# Fitting a minibinder to the strands of YqfC

The surface covered here belongs to YqfC, a sporulation protein from Bacillota. Two stretches of strand and their flanking loops offer hydrophobic side chains, scattered charges and backbone groups available for hydrogen bonding. A 72-residue minibinder lies across them.

Target sequence: MGRQTLKARLSAKLAEYFELPSDVVLNLPRLVLTGDQQLVVENHRGLKLYTRTEVCLQTTIGLLTVSGEELNIKLITADQVEIDGRITRVEWKAGGEEQCSPNA

Starting binder: QEYYEYSQEELFELFREAAERNGITFSSPEEMEEFYRRALVYVFSVLEERNSSRRYTKSDVRDGLDEFFEEQ

Structure prediction before any mutation:
Amino acid sequence: MGRQTLKARLSAKLAEYFELPSDVVLNLPRLVLTGDQQLVVENHRGLKLYTRTEVCLQTTIGLLTVSGEELNIKLITADQVEIDGRITRVEWKAGGEEQCSPNA
Amino acid sequence: QEYYEYSQEELFELFREAAERNGITFSSPEEMEEFYRRALVYVFSVLEERNSSRRYTKSDVRDGLDEFFEEQ
């Protein structure tokens, strides 16, 4: 049992050091922002708000709030959202709240 | 094991069909767009909570849209 190779031990240690809880790691959101024109969000947990100036997505690490102008969802799947428009702010709100605050 | 990618055009068509099935009309294009955005929020929030496999069918989306309008 304790006769594993050094590589295996180092790999386990690195995974533990960088690893989030296993139920979170497999579903971490991934954001790909292209300039200020497009944001692709992978591994979202639901759409919570969608207006011309705000899009909020639930994720495993909190609410993701995207603010801007003429925001439009061009594509949505169970785990991916493509938001086009003029993006001015991207914010995380910790705590997994179901509510967004679209006022500004 | 099938799930859909939904384009804006496809979702808007499904939304319009659901509004018609439920006898809902809109007073302006702006009102229709507001309802459309709210409908997507309802559907994709509800489907996420109910479908742990994260696989939605077109029928699931239609049912969610009908639910949305029934609560309006």
């Amino acid at each position: 049992m304790g006769r594993q190779t050094l590589k295996a031990r180092l790999s386990a240690k690195l995974a533990e050091y960088f690893e989030l809880p296993s139920d979170v790691v497999l579903n971490l959101p991934r954001l790909v922002l292209t300039g200020d024109q497009q944001l692709v969000v992978e591994n979202h947990r639901g759409l919570k708000l969608y207006t011309r100036t705000e899009v909020c997505l639930q994720t495993t690490i909190g609410l993701l709030t995207v603010s801007g102008e003429e925001l439009n969802i061009k594509l949505i799947t169970a785990d991916q959202v493509e938001i086009d428009g003029r993006i001015t702010r991207v914010e995380w709100k910790a705590g997994g709240e179901e509510q967004c605050s679209p006022n500004a | 094991q099938e799930y859909y990618e939904y384009s804006q055009e496809e979702l808007f068509e499904l939304f319009r069909e659901a509004a018609e099935r439920n006898g809902i009309t809109f007073s302006s294009p702006e009102e229709m767009e507001e309802f459309y955005r709210r409908a997507l929020v309802y559907v994709f929030s509800v489907l996420e909570e109910r479908n742990s496999s994260r696989r939605y069918t077109k029928s699931d989306v239609r049912d969610g849209l009908d639910e949305f309008f029934e609560e309006q």

The binder's opening loop and the start of its first helix follow the target from Asn72 to Thr77. Its second helix crosses target Arg45 to Arg52, and a later loop reaches target Ala78 and Asp79.

A script makes each candidate by changing the parent, the best design so far. All structures and binding effects are computational estimates that only experiments could confirm. Residues belong to the binder unless identified as the target's.

## The second helix and its neighbours

Q: What does Glu33Arg + Arg37Asn + Arg54Leu do to the starting design?

A: It brings a large predicted loss. In the parent, Glu33 forms a salt bridge with target Arg52, and Arg54 rests on target Asp79. Arg37 lies against target Tyr50, Thr51 and Arg52, hydrogen bonding to the target backbone at Thr51 and Leu71. The candidate cannot be placed reliably, so its new contacts are unknown.

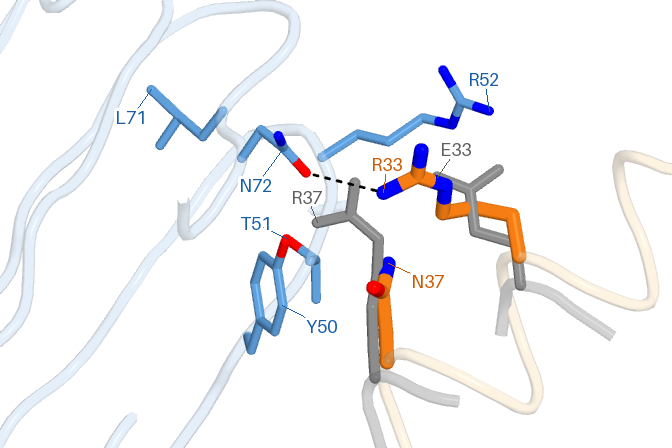
Arg37Asn + Glu33Arg, with old side chains in gray, new ones in orange, and target residues including Tyr50 and Arg52 in blue. Here and below, any dashes link polar atoms that lie close in one sampled model; the description keeps to bonds found in a majority of the models.

Q: How does Ser7Trp + Arg37Ser fare?

A: The modelled interface deteriorates sharply, leaving no dependable binding arrangement. Ser7 only grazes target Lys74 and Leu75, so the likelier cause is position 37, where serine lacks arginine's reach.

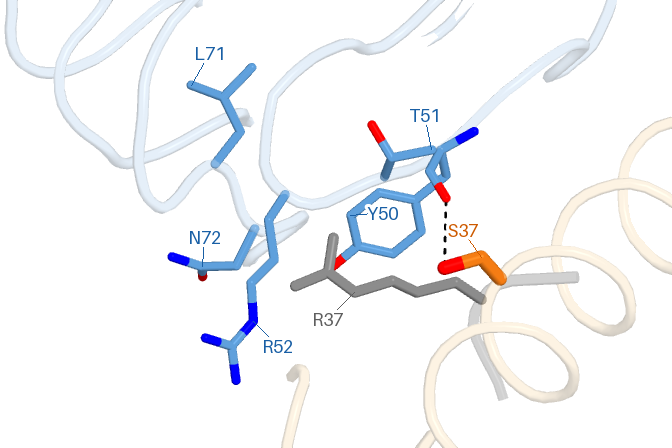
Arg37Ser beside target Tyr50, Thr51, Arg52 and Leu71.

Q: What comes of Leu11Lys + Tyr56Trp?

A: A predicted loss. Lys11 gains a hydrogen bond to the backbone of target Ile73, and Trp56 extends tyrosine's contact with target Ala78 to Thr77. However, the backbone hydrogen bonds from Tyr6 to target Ile76 and from Gln8 to target Lys74 disappear. That pairing may be worth more than the added contacts.

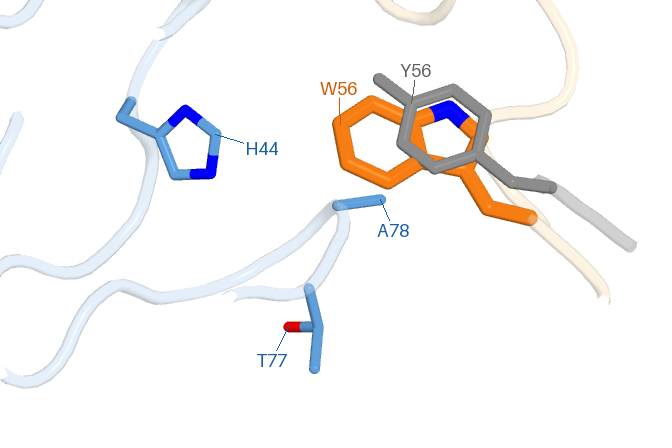
Tyr56Trp near target His44, Thr77 and Ala78.

Q: And Arg37Gly + Phe44Tyr?

A: The predicted loss is large, and the binder's position becomes uncertain. Glycine removes the whole side chain at 37 and tends to destabilize helices, while tyrosine adds a polar hydroxyl to the ring that meets target Ile76. Either could contribute.

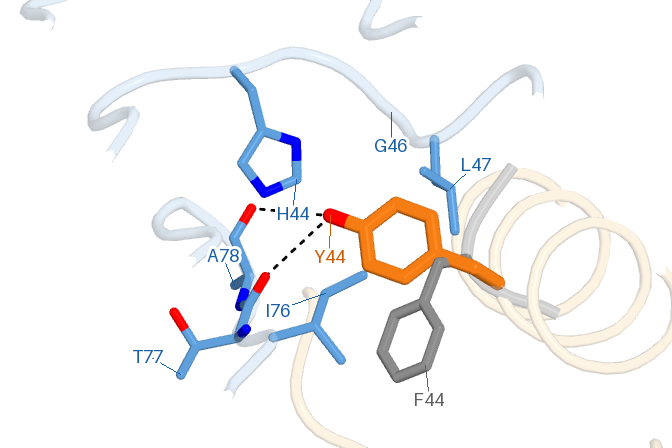
Phe44Tyr among target residues including Leu47, Ile76 and Thr77.

Q: What happens with Arg37Leu + Leu40Met + Ser45Trp?

A: The modelled interface deteriorates severely. Besides Arg37, this replaces Leu40, which sits against target Tyr50, and Ser45, which hydrogen bonds to target Lys48. No trustworthy complex emerges, so the effects cannot be separated.

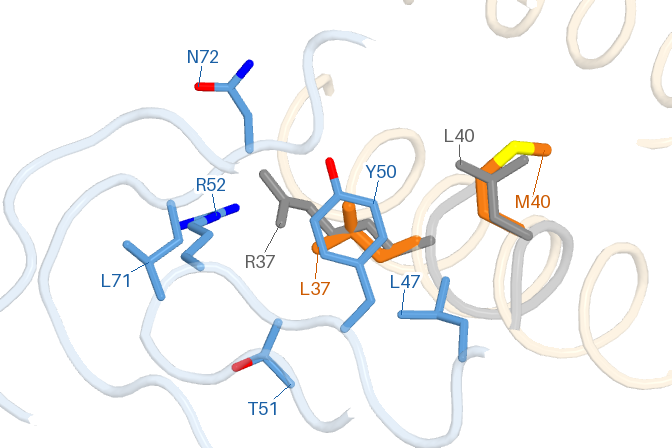
Arg37Leu + Leu40Met around target Leu47, Tyr50 and Thr51.

Q: How does Gln1Ser + Ser7Glu + Leu40Ile compare with the parent?

A: It yields a predicted gain and becomes the new parent. Ile40 keeps leucine's contact with target Tyr50, Glu7 still only brushes target Lys74 and Leu75, and position 1 has no lasting contact. Elsewhere, Arg37 gains a hydrogen bond to target Asn72 as Ser45 loses its bond to target Lys48. Isoleucine's branching may suit the tyrosine ring, but no change is tested alone.

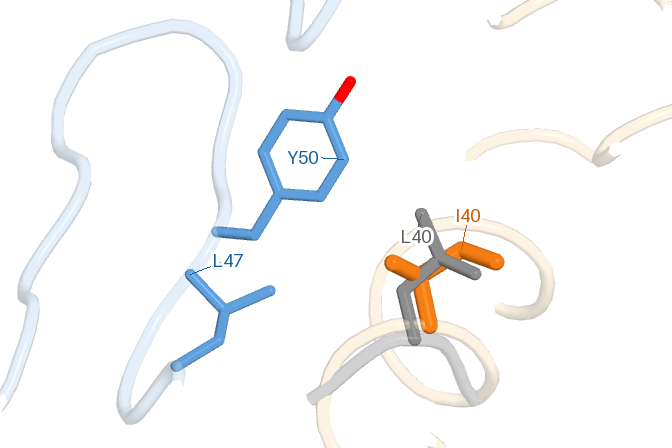
Leu40Ile next to target Leu47 and Tyr50.

## The loops and the strand edge

Q: What is the effect of Glu5Lys + Tyr56Trp?

A: The modelled interface improves, and both changes carry forward. Lys5 lies against target Leu75 and Thr77, where the parent's glutamate meets only the latter. Trp56 again covers target Thr77 as well as Ala78, plausibly thanks to its broader ring. This time the backbone pairing survives, which casts suspicion on Leu11Lys in the earlier tryptophan candidate.

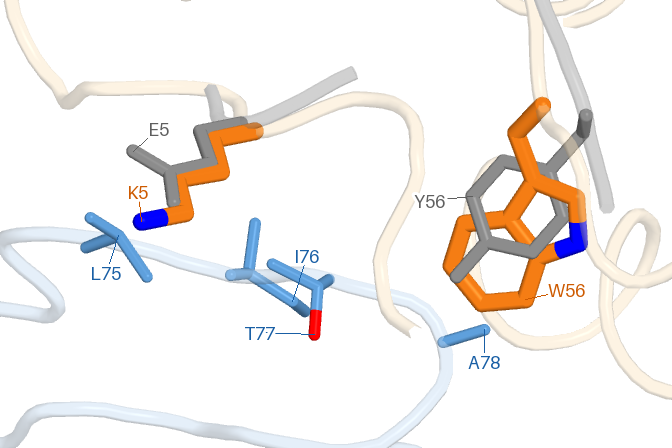
Glu5Lys + Tyr56Trp along target Leu75 to Ala78.

Q: Where does Ser1His + Gln8Leu lead?

A: To a predicted loss. Leu8 keeps the backbone bond to target Lys74 and touches target Asn72, but cannot make glutamine's side-chain hydrogen bonds to them. It also stops packing against that lysine. Leucine may fit this polar spot poorly, though His1 could matter even without a steady contact.

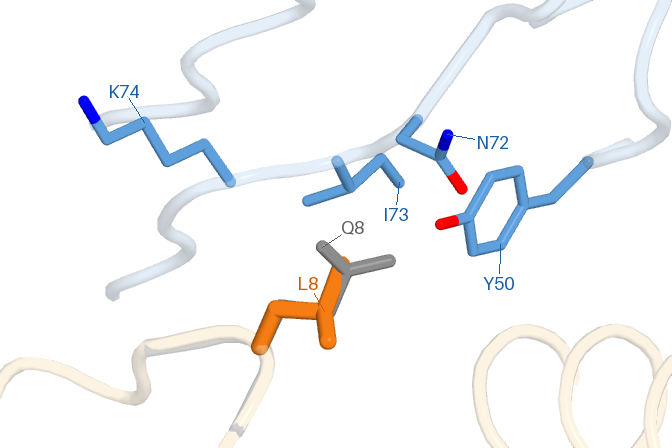
Gln8Leu beside target Asn72, Ile73 and Lys74.

## Along the helical face

Q: Does Glu48Gln + Thr57Ser make a difference?

A: The prediction is essentially unchanged, and the parent stays. Gln48 rests on target Arg45 and Gly46 just as glutamate does, suggesting that the negative charge is dispensable. Position 57 remains off the interface, while Trp56 loses touch with target Thr77.

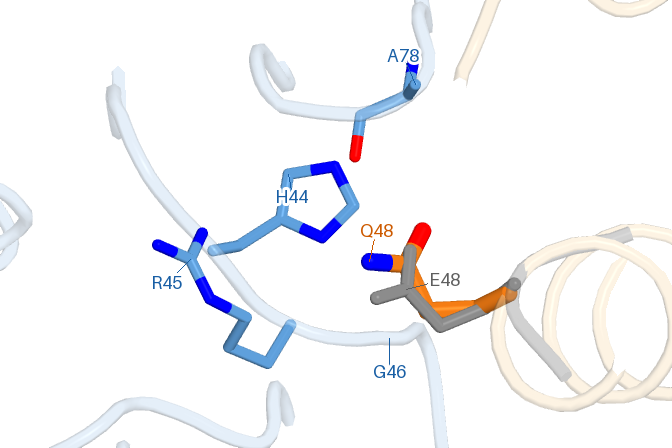
Glu48Gln near target Arg45 and Gly46.

Q: What about Ile40Val + Phe44Tyr?

A: The modelled interface deteriorates. Val40 still meets target Tyr50, and Tyr44 reaches target Thr77 in addition to Ile76. Arg54 gains a hydrogen bond to the backbone of target His44, but Trp56 slips off target Thr77. The contacts give no clear explanation; valine's smaller volume or the cost of burying a hydroxyl may be involved.

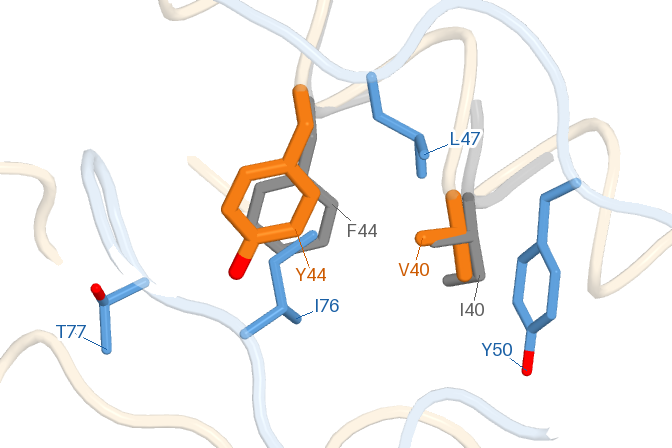
Phe44Tyr + Ile40Val with target Leu47, Tyr50, Ile76 and Thr77.

Q: How does Arg37Ala + Val41Ala + Arg54Glu turn out?

A: It gives a large predicted loss, with no credible placement. Alanines shorten both Arg37 and Val41, which lies across target Leu47 to Tyr50. Glu54 also reverses the charge of a residue that, in this parent, forms a salt bridge with target Asp79.

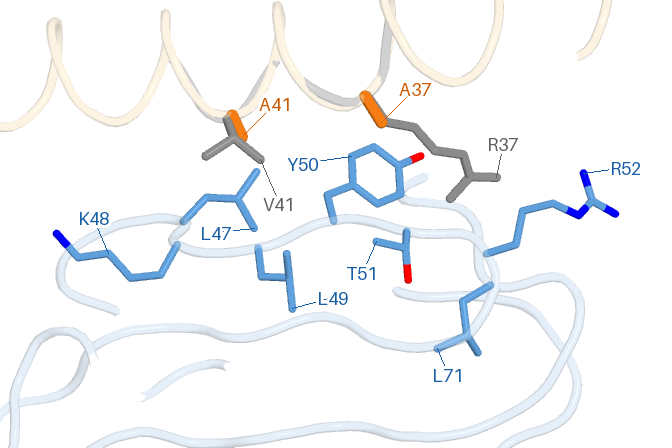
Arg37Ala + Val41Ala, laid onto the parent's pose, near target Leu47 to Arg52.

Q: What follows from Leu11His + Arg37Val?

A: A steep predicted loss, again without a reliable complex. Leu11 makes only glancing contact with target Ile76, whereas Arg37 is extensively engaged. Valine's side chain offers neither arginine's length nor its hydrogen bond donors, which probably contributes.

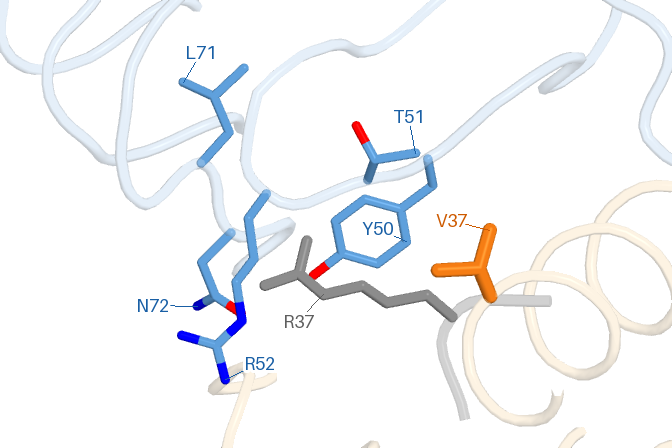
Arg37Val facing target Tyr50, Thr51, Leu71 and Asn72.

## The opening loop and the rest of the footprint

Q: How does the design respond to Ser1Ala + Lys5Asn?

A: With a predicted loss that the contacts do not explain. Asn5 touches target Leu75 and Thr77 as lysine does, Ala1 has no stable partner, and Tyr6 even gains packing against target Ile76.

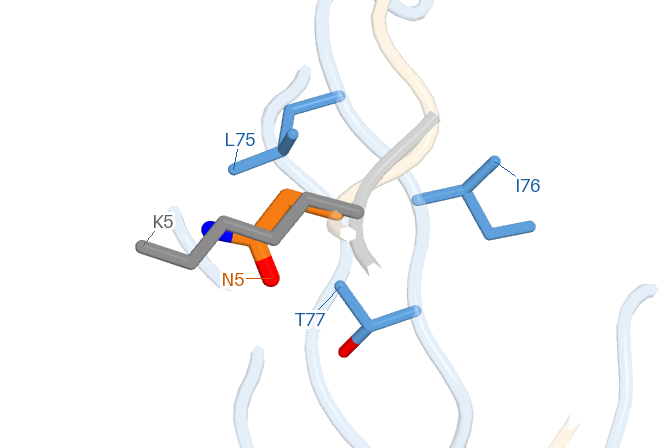
Lys5Asn alongside target Leu75, Ile76 and Thr77.

Q: What does Tyr6Phe + Glu48Met bring?

A: A predicted gain, making this the parent. Phe6 keeps the backbone hydrogen bond to target Ile76 and now also packs against that residue. Met48 covers target Arg45 and Gly46, as glutamate did. Both side chains are less polar than before, which may make them easier to bury.

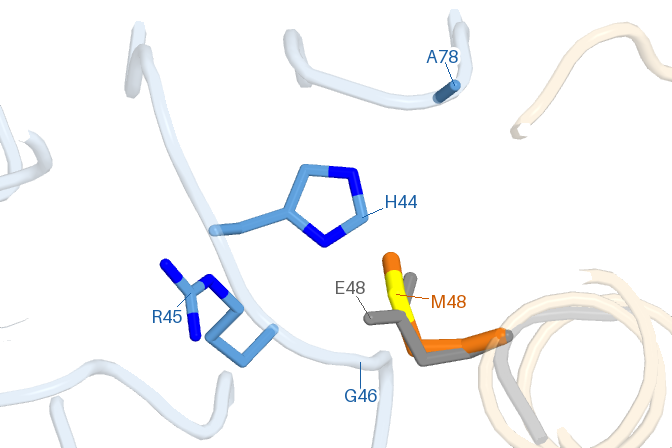
Glu48Met beside target His44, Arg45 and Gly46.

Q: What is the result of Phe6Tyr + Arg37Leu?

A: The modelled interface deteriorates greatly. Leu37 still touches target Tyr50 and Thr51, but loses contact with target Arg52 and the hydrogen bonds to the target backbone at Thr51 and Leu71. Tyr6 gives up packing on target Ile76, and Tyr3 leaves target Ala78. Hydrophobic contact alone appears insufficient at position 37.

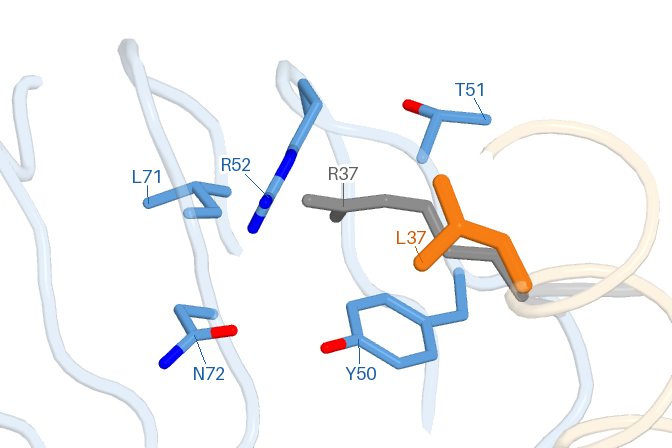
Arg37Leu with target Tyr50, Thr51, Arg52 and Leu71.

Q: And Phe6Tyr + Ser45Ala?

A: This is a predicted loss too, though a smaller one. Tyr6 again keeps its backbone bond to target Ile76 without the packing, and Ala45 drops serine's faint contact with target Leu47. Tyr3 comes away from target Ala78 and Asp79, and Trp56 from target Thr77. Since the previous candidate shares Phe6Tyr, its deeper loss probably reflects Arg37Leu.

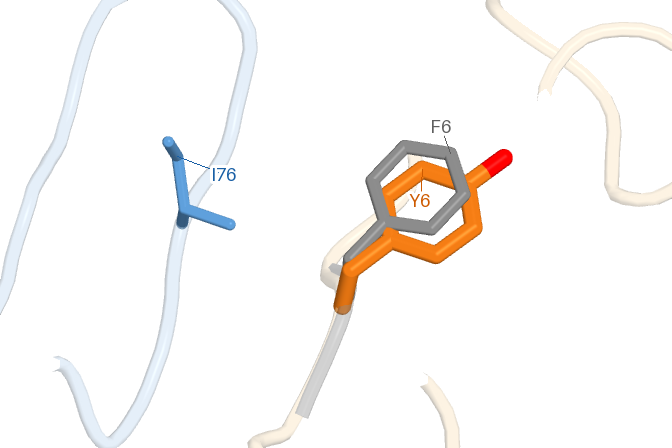
Phe6Tyr next to target Ile76.

Q: How does Tyr3Val + Trp56Glu fare?

A: It suffers a large predicted loss. In the parent, Tyr3 covers target Ala78 and Asp79, and Trp56 covers target Thr77 and Ala78. Val3 instead meets target Thr77, Glu56 scarcely reaches target Ala78, and Arg54 no longer rests on that alanine. This target loop seems to favor broad aromatic cover, and its aspartate may discourage another negative charge.

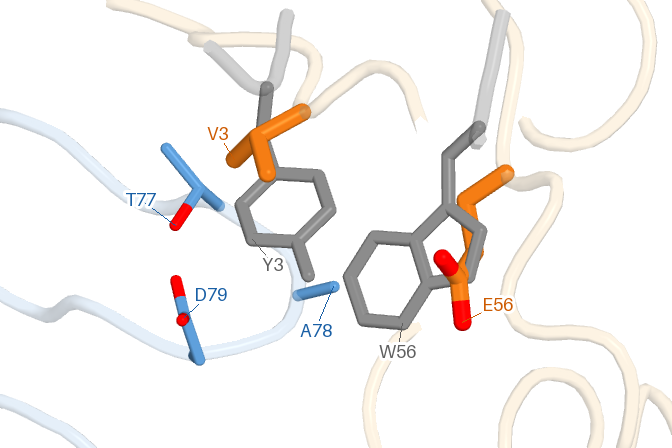
Tyr3Val + Trp56Glu around target Thr77, Ala78 and Asp79.

## The two helices

Q: What happens with Arg37Ser + Val41Trp + Arg54Trp?

A: The predicted loss is large, and no convincing complex forms. Serine is probably too short for Arg37's hydrogen bonds, and tryptophan may not fit where Val41 sits against target Leu47 to Tyr50. Replacing Arg54, which touches target Ala78, is a further unknown.

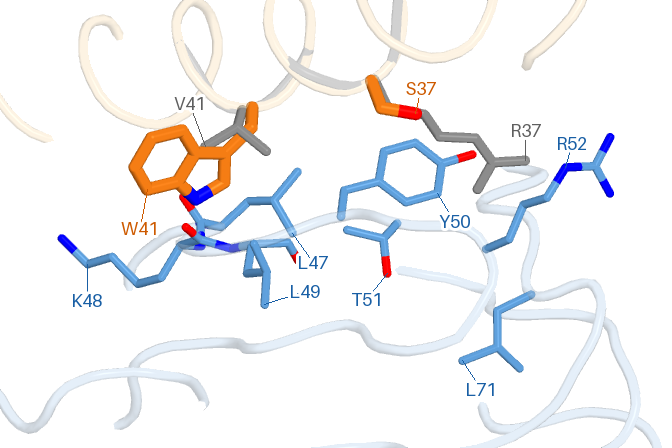
Val41Trp + Arg37Ser, superimposed on the parent's pose, near target Leu47 to Arg52.

Q: Where does Glu7Arg + Gln8Ala + Glu34Asp land?

A: About level with the parent in the prediction, so it is not adopted. Position 7 still skims target Lys74 and Leu75, and position 34 stays clear of the target. Ala8 loses the side-chain hydrogen bonds to target Asn72 and Lys74 but keeps the backbone bond and, unlike Leu8, the packing against that lysine. Glutamine's side-chain bonds thus look dispensable, unless the other changes compensate.

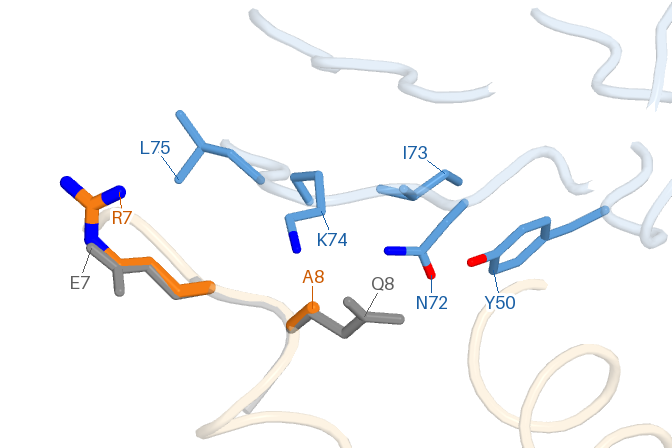
Gln8Ala + Glu7Arg along target Asn72 to Leu75.

## What YqfC wants from a binder

The best design comes from the Tyr6Phe + Glu48Met candidate and also carries Gln1Ser + Ser7Glu + Leu40Ile and Glu5Lys + Tyr56Trp. Its interface is confidently modelled, with a large predicted gain over the start.

Final binder: SEYYKFEQEELFELFREAAERNGITFSSPEEMEEFYRRAIVYVFSVLMERNSSRRWTKSDVRDGLDEFFEEQ

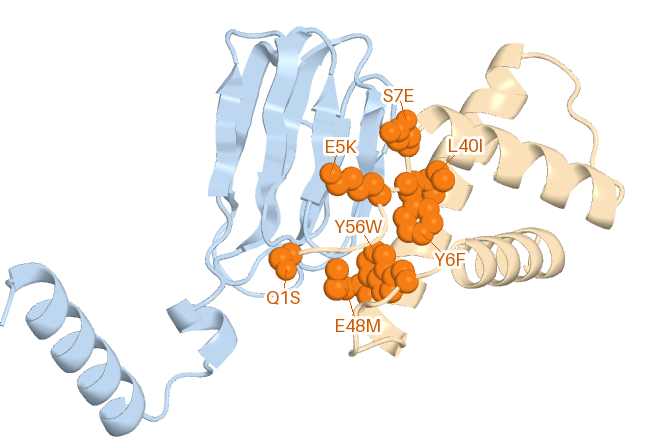
The final complex, with the target in pale blue, the binder in pale orange and side chains that differ from the start as orange spheres.

Above all, the predictions favor arginine at binder position 37, long enough to lie along target Tyr50 while hydrogen bonding to the target backbone. Every candidate replacing it shows a large predicted loss, although each carries other changes too. Nearby, the best design pairs acidic Glu33 with target Arg52 and sets hydrophobic Ile40, Val41 and Phe44 against the strands, with Met48 over target Arg45 and Gly46.

Along the strand edge, the predictions favor intact backbone pairing from positions 6 and 8 to target Ile76 and Lys74, with phenylalanine at 6, lysine at 5, and glutamine or alanine at 8. Over target Thr77 to Asp79, they favor large aromatics at 3 and 56.

The changes to avoid, judging from combinations, are those that replace Arg37, strip the aromatic cover or disturb the backbone pairing. Tyrosine at 44, leucine at 8 and a resized side chain at 41 also deserve caution, since they appear only in candidates with predicted losses.